Target, an anti-sigma-factor from Betaproteobacteria: MTEREGVKMVMQGNLDMDTVPVLYATGLKHLAGADLHVDFSRVEAVDSAAVSMLLGWARTAQRGQRELRVAGLPDDLLSLARLYGVDELLPRQSE

Starting nanobody, numbered sequentially along the chain: QVQLQESGGGLVQPGGSLRLSCAASGTLDYDSIIGWYRQAPGKERELVASIRDNLATAYAESVEGRFTISRDNVKNTLYLQMNSLKPEDTAMYYCRDDSSDSWGQGTQVTVSS

Modelled complex:
Amino acid sequence: MTEREGVKMVMQGNLDMDTVPVLYATGLKHLAGADLHVDFSRVEAVDSAAVSMLLGWARTAQRGQRELRVAGLPDDLLSLARLYGVDELLPRQSE
Amino acid sequence: QVQLQESGGGLVQPGGSLRLSCAASGTLDYDSIIGWYRQAPGKERELVASIRDNLATAYAESVEGRFTISRDNVKNTLYLQMNSLKPEDTAMYYCRDDSSDSWGQGTQVTVSS
């Protein structure tokens, strides 16, 4: 079956050491059952935990042959990914 | 243990709106995912929308832009606002608390002229 069931997850607030473990688990749960589109446009602040989360989701999606798309990535998150040398490993950004 | 009770279902014309409510009795786990699922005749139960605290919401693509999930922590109640309803939205709608694996009894939504 090539019918894709997709889920859109919209995040908000801060992505940091306090929130990322919970959000990471939430995204993994959705990826287990569907392609996932994650909207970062309402995110207020990020730190390195957010980069780790994106990379973990991307790895899981690849292993499970799921599509992972992201939108609205904050400039701070992109800068952190570049600082750590992992910006080319981030999921494909969509409109 | 959490008990969940849905309400707000009914018969509505295409293009109409309904608001579902899910009242929880007992204490919901602060970090639990709570959501709405639906099951049409002959089909498996599928995710419609879910909410994780005030951090994230998720929607099936088929309802994105038309349905809105929200939670009132004071009333311990989960809502699903359903706009622009289509016949394909006809189903039994269930509330679920993920951490306790608790389900409500369901509320029927029928979209028909």

All structures and outcomes described here were computed rather than measured, and real binding may differ.

## Step 1: Positions 50, 56 and 57

With S to N at position 50, A to N at position 56 and T to D at position 57, all in CDR2, the binder was expected to bind far less tightly. N56 added target L23 to alanine's contacts with M9 and M11, and D57 kept a backbone hydrogen bond to target V10. However, N50 no longer grazed target H30, binder A58 also left H30, and binder N54 lost its hydrogen bond to target Q12. A polar amide among hydrophobic side chains may have unsettled the loop.

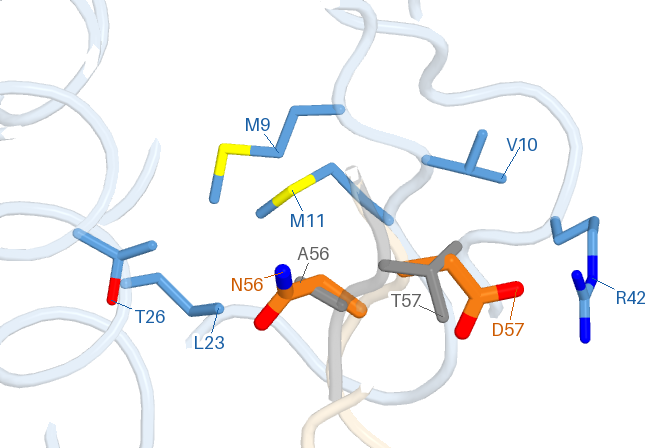
A to N at position 56 and T to D at position 57 near target M9, V10, M11 and L23, with old side chains gray, new ones orange and target residues blue. Dashes in these pictures mark polar contacts in a single prediction; a bond that most other predictions lack is treated as absent in the text.

## Step 2: Positions 57 and 58

The mutant with T to F at position 57 and A to N at position 58 was classed as affinity-neutral by prediction. F57 kept the backbone bond and leaned on target Q12. N58 gained a hydrogen bond to target H30 but gave up M9, while binder L55 lost target L23. Gains and losses apparently cancelled.

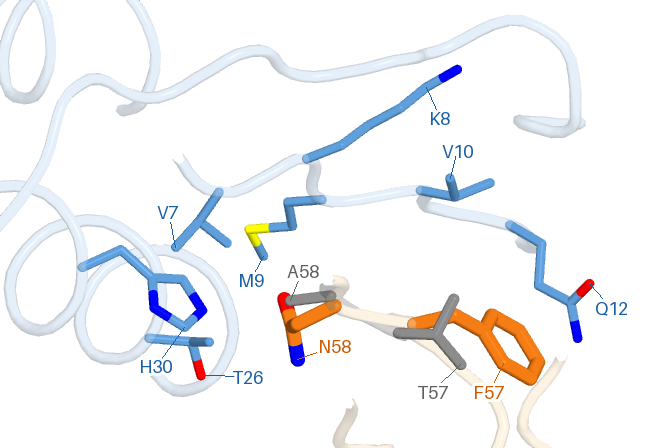
T to F at position 57 and A to N at position 58, with target M9, V10, Q12 and H30.

## Step 3: Positions 58 and 59

After A to Q at position 58 and Y to N at position 59, the modelled binder held the target far more loosely than the running best, still the starting design. Q58 added target T26 to its neighbours M9 and H30, and N59 preserved the backbone bond to target K8. These contacts did not explain the decline.

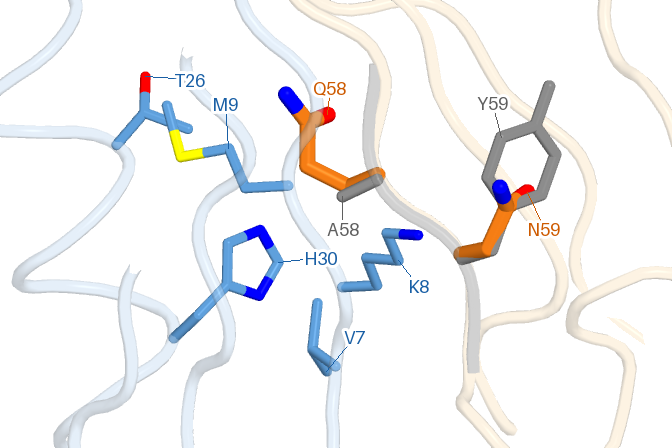
A to Q at position 58 and Y to N at position 59, with target K8, M9, T26 and H30.

## Step 4: Position 33

Taken alone, the variant with I to E at position 33 was predicted to bind more tightly than the running best. In CDR1, isoleucine had rested against T26 on a target helix. Glutamate instead formed a salt bridge with target K29 and a hydrogen bond with H30, suggesting that this polar patch suited a carboxylate. The variant became the running best.

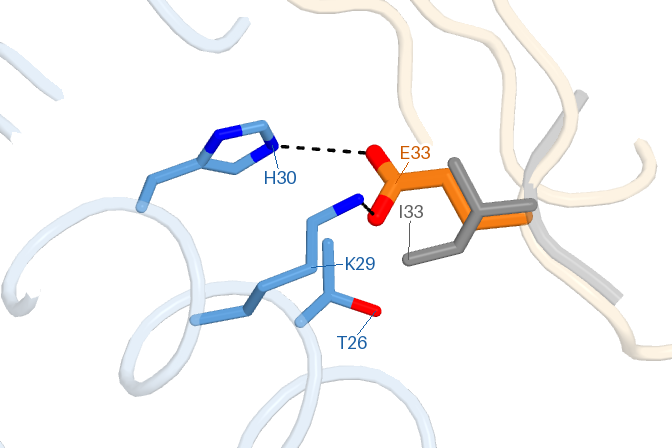
I to E at position 33, with target T26, K29 and H30.

## Step 5: Positions 54, 57 and 58

With N to R at position 54, T to N at position 57 and A to H at position 58, much weaker binding was expected. R54 only brushed target Q12, where asparagine had made a hydrogen bond. N57 kept the backbone pairing and H58 added target T26, but binder S62 lost its hydrogen bonds to target E5. Looser attachment at both ends of the target strand may have been responsible.

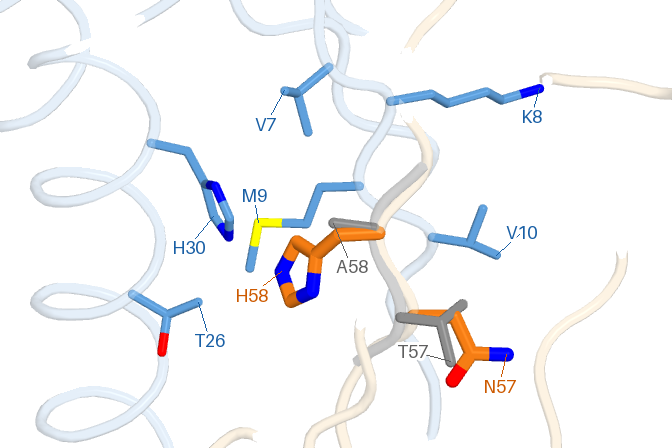
T to N at position 57 and A to H at position 58, with target M9, V10, T26 and H30.

## Step 6: Positions 31, 50 and 57

The combination of D to F at position 31, S to F at position 50 and T to V at position 57 was computed to be affinity-neutral. F31 remained marginal to target V22, and V57 retained the backbone bond. F50 covered target M9, T26 and H30, far more than serine had reached. Binder E33 settled against H30 as binder A58 left it, so packing seemed mainly redistributed.

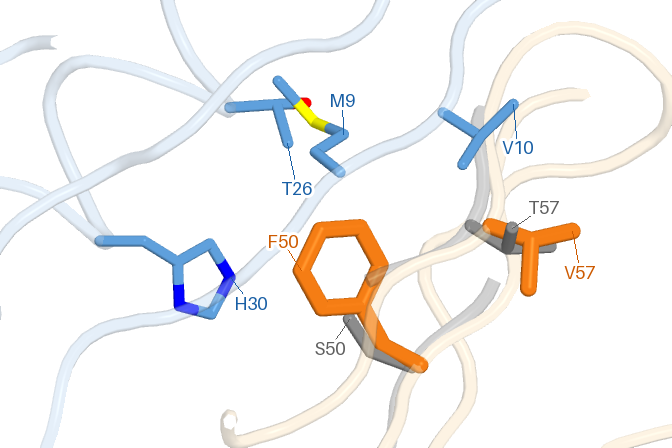
S to F at position 50 and T to V at position 57, with target M9, V10, T26 and H30.

## Step 7: Positions 33, 52 and 98

After E to Q at position 33, R to P at position 52 and D to Y at position 98, the predicted hold was far looser, and the binder could not be placed reliably. The mutations removed both acids paired with target K29, one in CDR1 and one in CDR3, along with the arginine hydrogen-bonded to target T26. Any of these losses, or proline's constraint on the backbone, could have contributed.

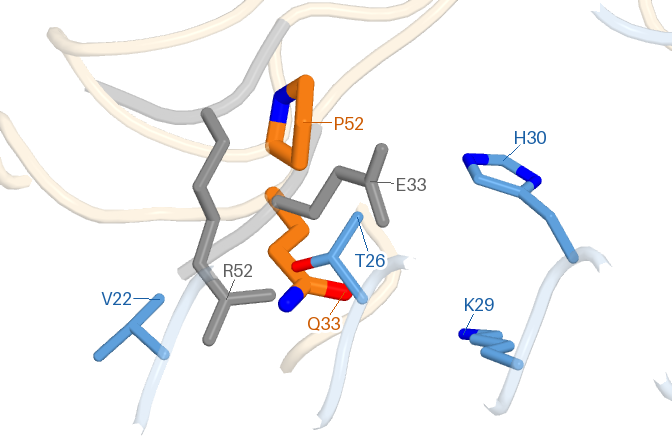
E to Q at position 33 and R to P at position 52, with target V22, T26, K29 and H30.

## Step 8: Positions 56, 57 and 58

The variant with A to P at position 56, T to E at position 57 and A to I at position 58 was predicted to bind far less tightly than the running best. Its position on the target was too uncertain to assign contacts. Proline, placed just before the residue paired with target V10, might have distorted the backbone, but it was not tested separately.

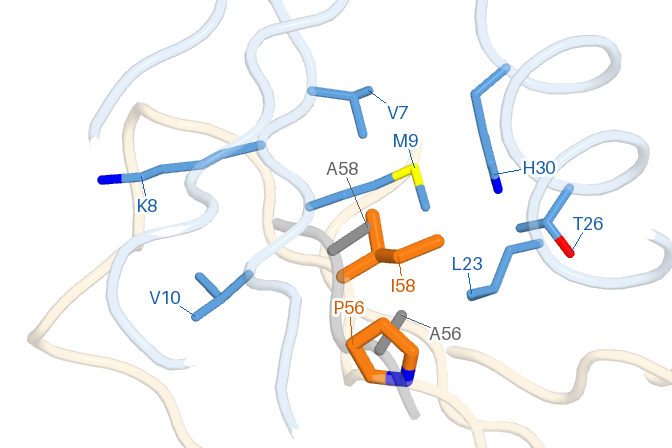
A to P at position 56 and A to I at position 58, with target V7, M9, V10, L23 and H30.

## Step 9: Positions 55, 56 and 59

With L to F at position 55, A to Q at position 56 and Y to H at position 59, the binder was expected to bind less tightly. F55 kept target Q12 and T19 but lost L23. Q56 pressed against target M9, M11 and L23, which alanine had only skimmed in the running best. H59 added packing to its backbone bond with target K8, while binder S62 lost a bond to target E5. As in step 1, an amide may have suited the hydrophobic patch poorly.

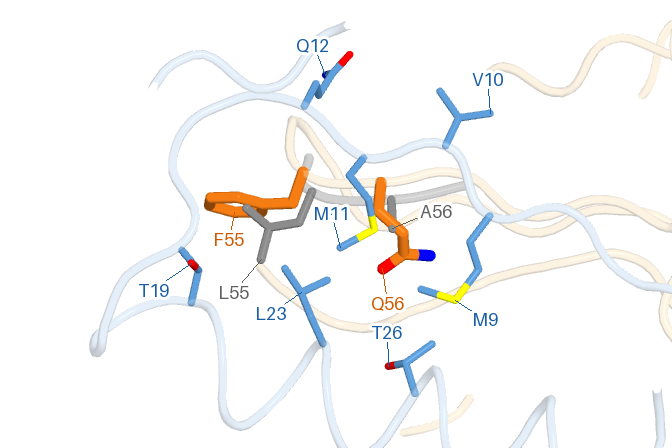
L to F at position 55 and A to Q at position 56, with target M9, M11, Q12, T19 and L23.

## Step 10: Position 54

The mutation N to D at position 54 fell in the affinity-neutral class of predictions. Aspartate, nearly the same shape as asparagine, preserved the hydrogen bond to target Q12. That bond involved backbone atoms, and the added charge seemed to matter little.

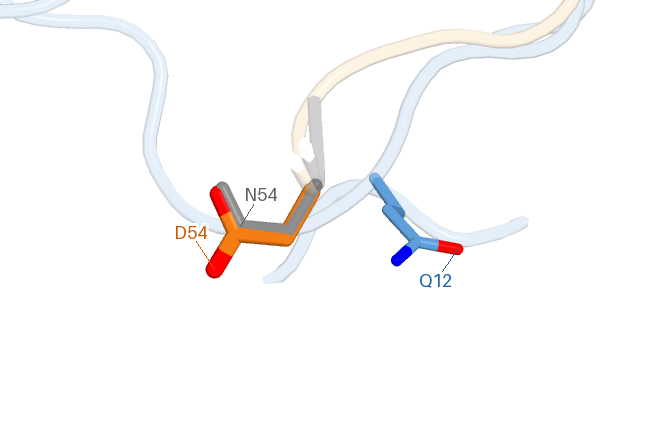
N to D at position 54, with target Q12.

## Step 11: Position 98

After D to R at position 98, the modelled binder held on more loosely than the running best. The salt bridge to target K29 gave way to contact between two positive side chains. Binder R52 also ended up near K29, and binder E33 lost its hydrogen bond to target H30. Charge repulsion was the likely cause.

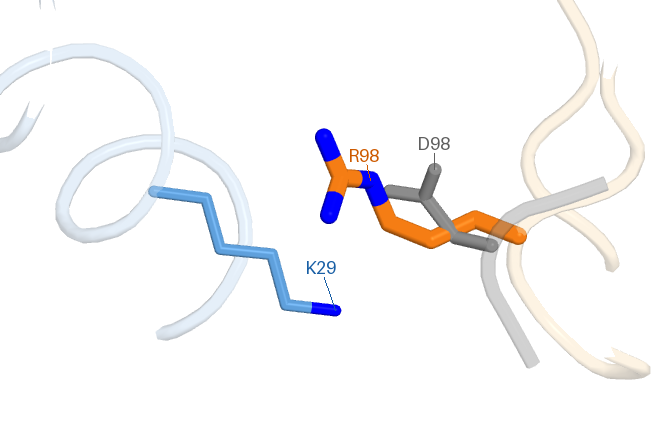
D to R at position 98, with target K29.

## Step 12: Positions 31 and 52

The variant with D to G at position 31 and R to G at position 52 was predicted to bind less tightly than the running best. Position 31 stayed peripheral, but G52 lost arginine's packing on target V22 and its hydrogen bond to T26. Binder E33 gained contact with T26, apparently too little to compensate for the missing side chain.

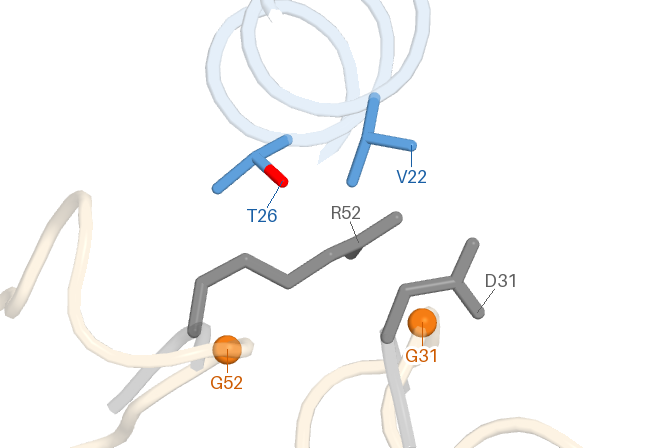
D to G at position 31 and R to G at position 52, with target V22 and T26.

## Step 13: Positions 58 and 59

With A to I at position 58 and Y to F at position 59, tighter binding was expected, and both mutations entered the running best. I58 reached target V7 as well as M9 and H30, plausibly filling nonpolar space between strand and helix. F59 kept the backbone bond to target K8, and binder E33 gained packing against target H30.

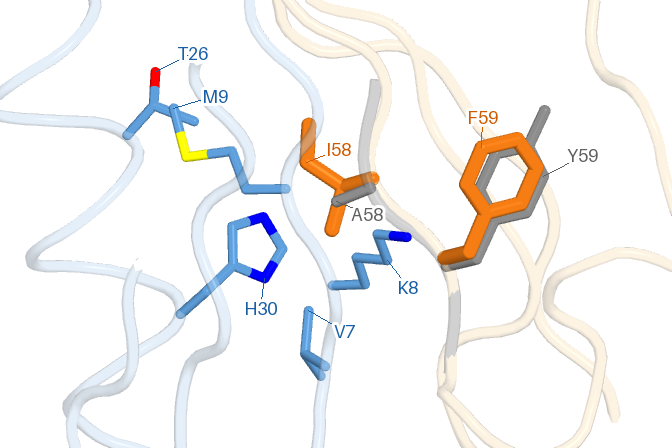
A to I at position 58 and Y to F at position 59, with target V7, K8, M9 and H30.

## Step 14: Positions 29 and 59

The mutant with D to H at position 29 and F to Y at position 59 was classified as affinity-neutral in the prediction. Binder position 29 had no lasting target contact either way, and Y59 made the same backbone bond as F59. Since restoring tyrosine changed little, I58 probably accounted for the previous gain.

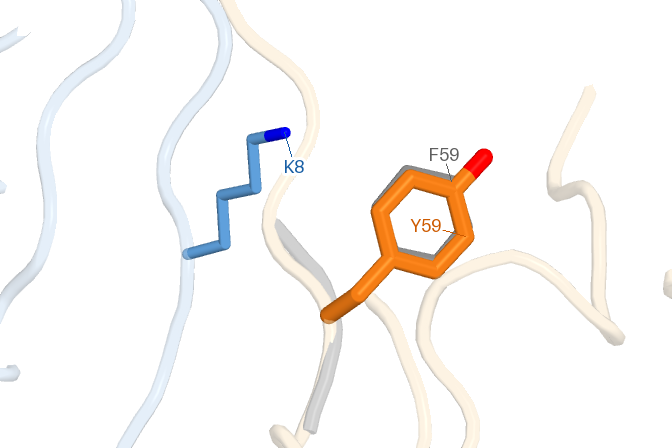
F to Y at position 59, with target K8.

## Step 15: Position 31

After D to N at position 31, the computed hold was about as tight as that of the running best. Neither side chain engaged the target consistently, so removing the charge presumably had little to act on. The mutation was not retained.

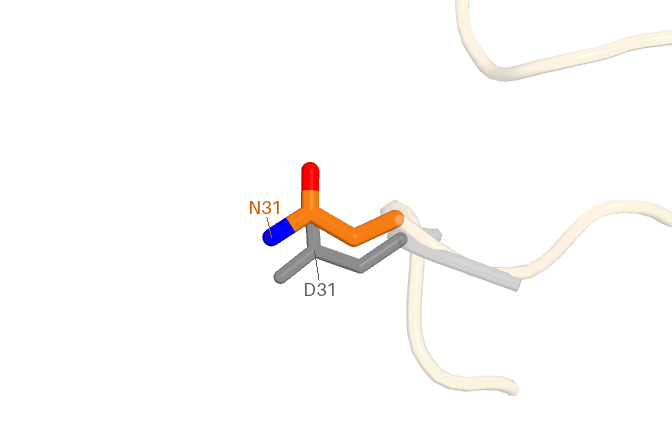
D to N at position 31, with no target residue near enough to be drawn.

## Step 16: Positions 31, 52 and 57

The variant with D to N at position 31, R to L at position 52 and T to E at position 57 was predicted to bind more tightly than the running best, and replaced it. L52 traded arginine's hydrogen bond for hydrophobic packing across target V22, L23 and T26. E57 added a salt bridge with target R42 to its backbone bond, and binder E33 also packed against target T26.

N31 merely grazed target V22 and had been neutral alone, so the gain probably came from L52, E57 or both. With E57 and I58 now both accommodated, proline became the likeliest cause of the decline in step 8.

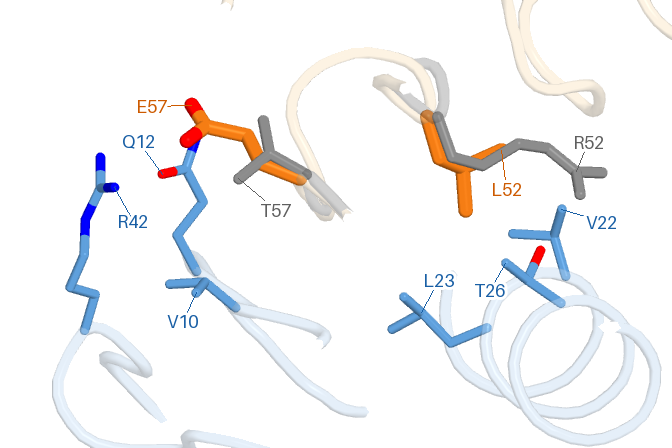
R to L at position 52 and T to E at position 57, with target V10, V22, L23, T26 and R42.

## What the predictions favored

The best design overall carried N31, E33, L52, E57, I58 and F59. It had a confidently modelled interface and was predicted to bind far more tightly than the starting nanobody.

Final sequence: QVQLQESGGGLVQPGGSLRLSCAASGTLDYNSEIGWYRQAPGKERELVASILDNLAEIFAESVEGRFTISRDNVKNTLYLQMNSLKPEDTAMYYCRDDSSDSWGQGTQVTVSS

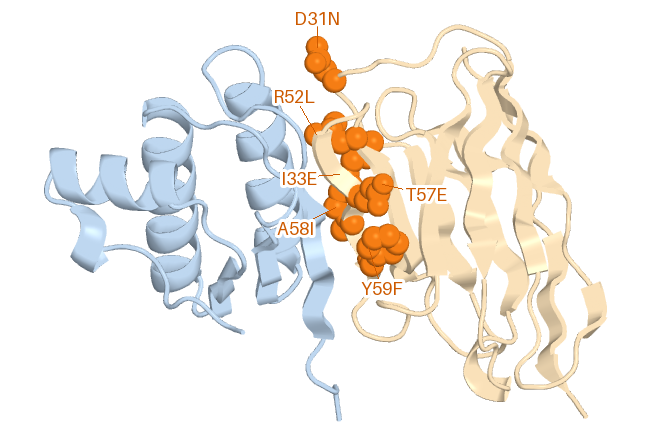
The final complex, with the target pale blue, the binder pale orange and side chains that differ from the start as orange spheres.

The predictions favored a binder that paired its backbone with the target's strand and adjoining loop, through binder positions 55, 57, 59 and 61 against target Q12, V10, K8 and G6. Beside this pairing, they favored nonpolar side chains: L52 and L55 on the target helix, a small A56 by target M9 and M11, and I58 against target V7, M9 and H30. Position 54 accepted N or D, and position 59 accepted F or Y.

Around that core, the favored design placed acids opposite the target's basic residues: E33 and D98 at K29, E57 at R42 and E64 at K8. The clearest thing to avoid was a positive charge facing target K29. Glycine or proline at binder position 52, proline or amides at 56, Q or H at 58, and N or H at 59 also accompanied weaker predicted binding, though only in combination with other mutations.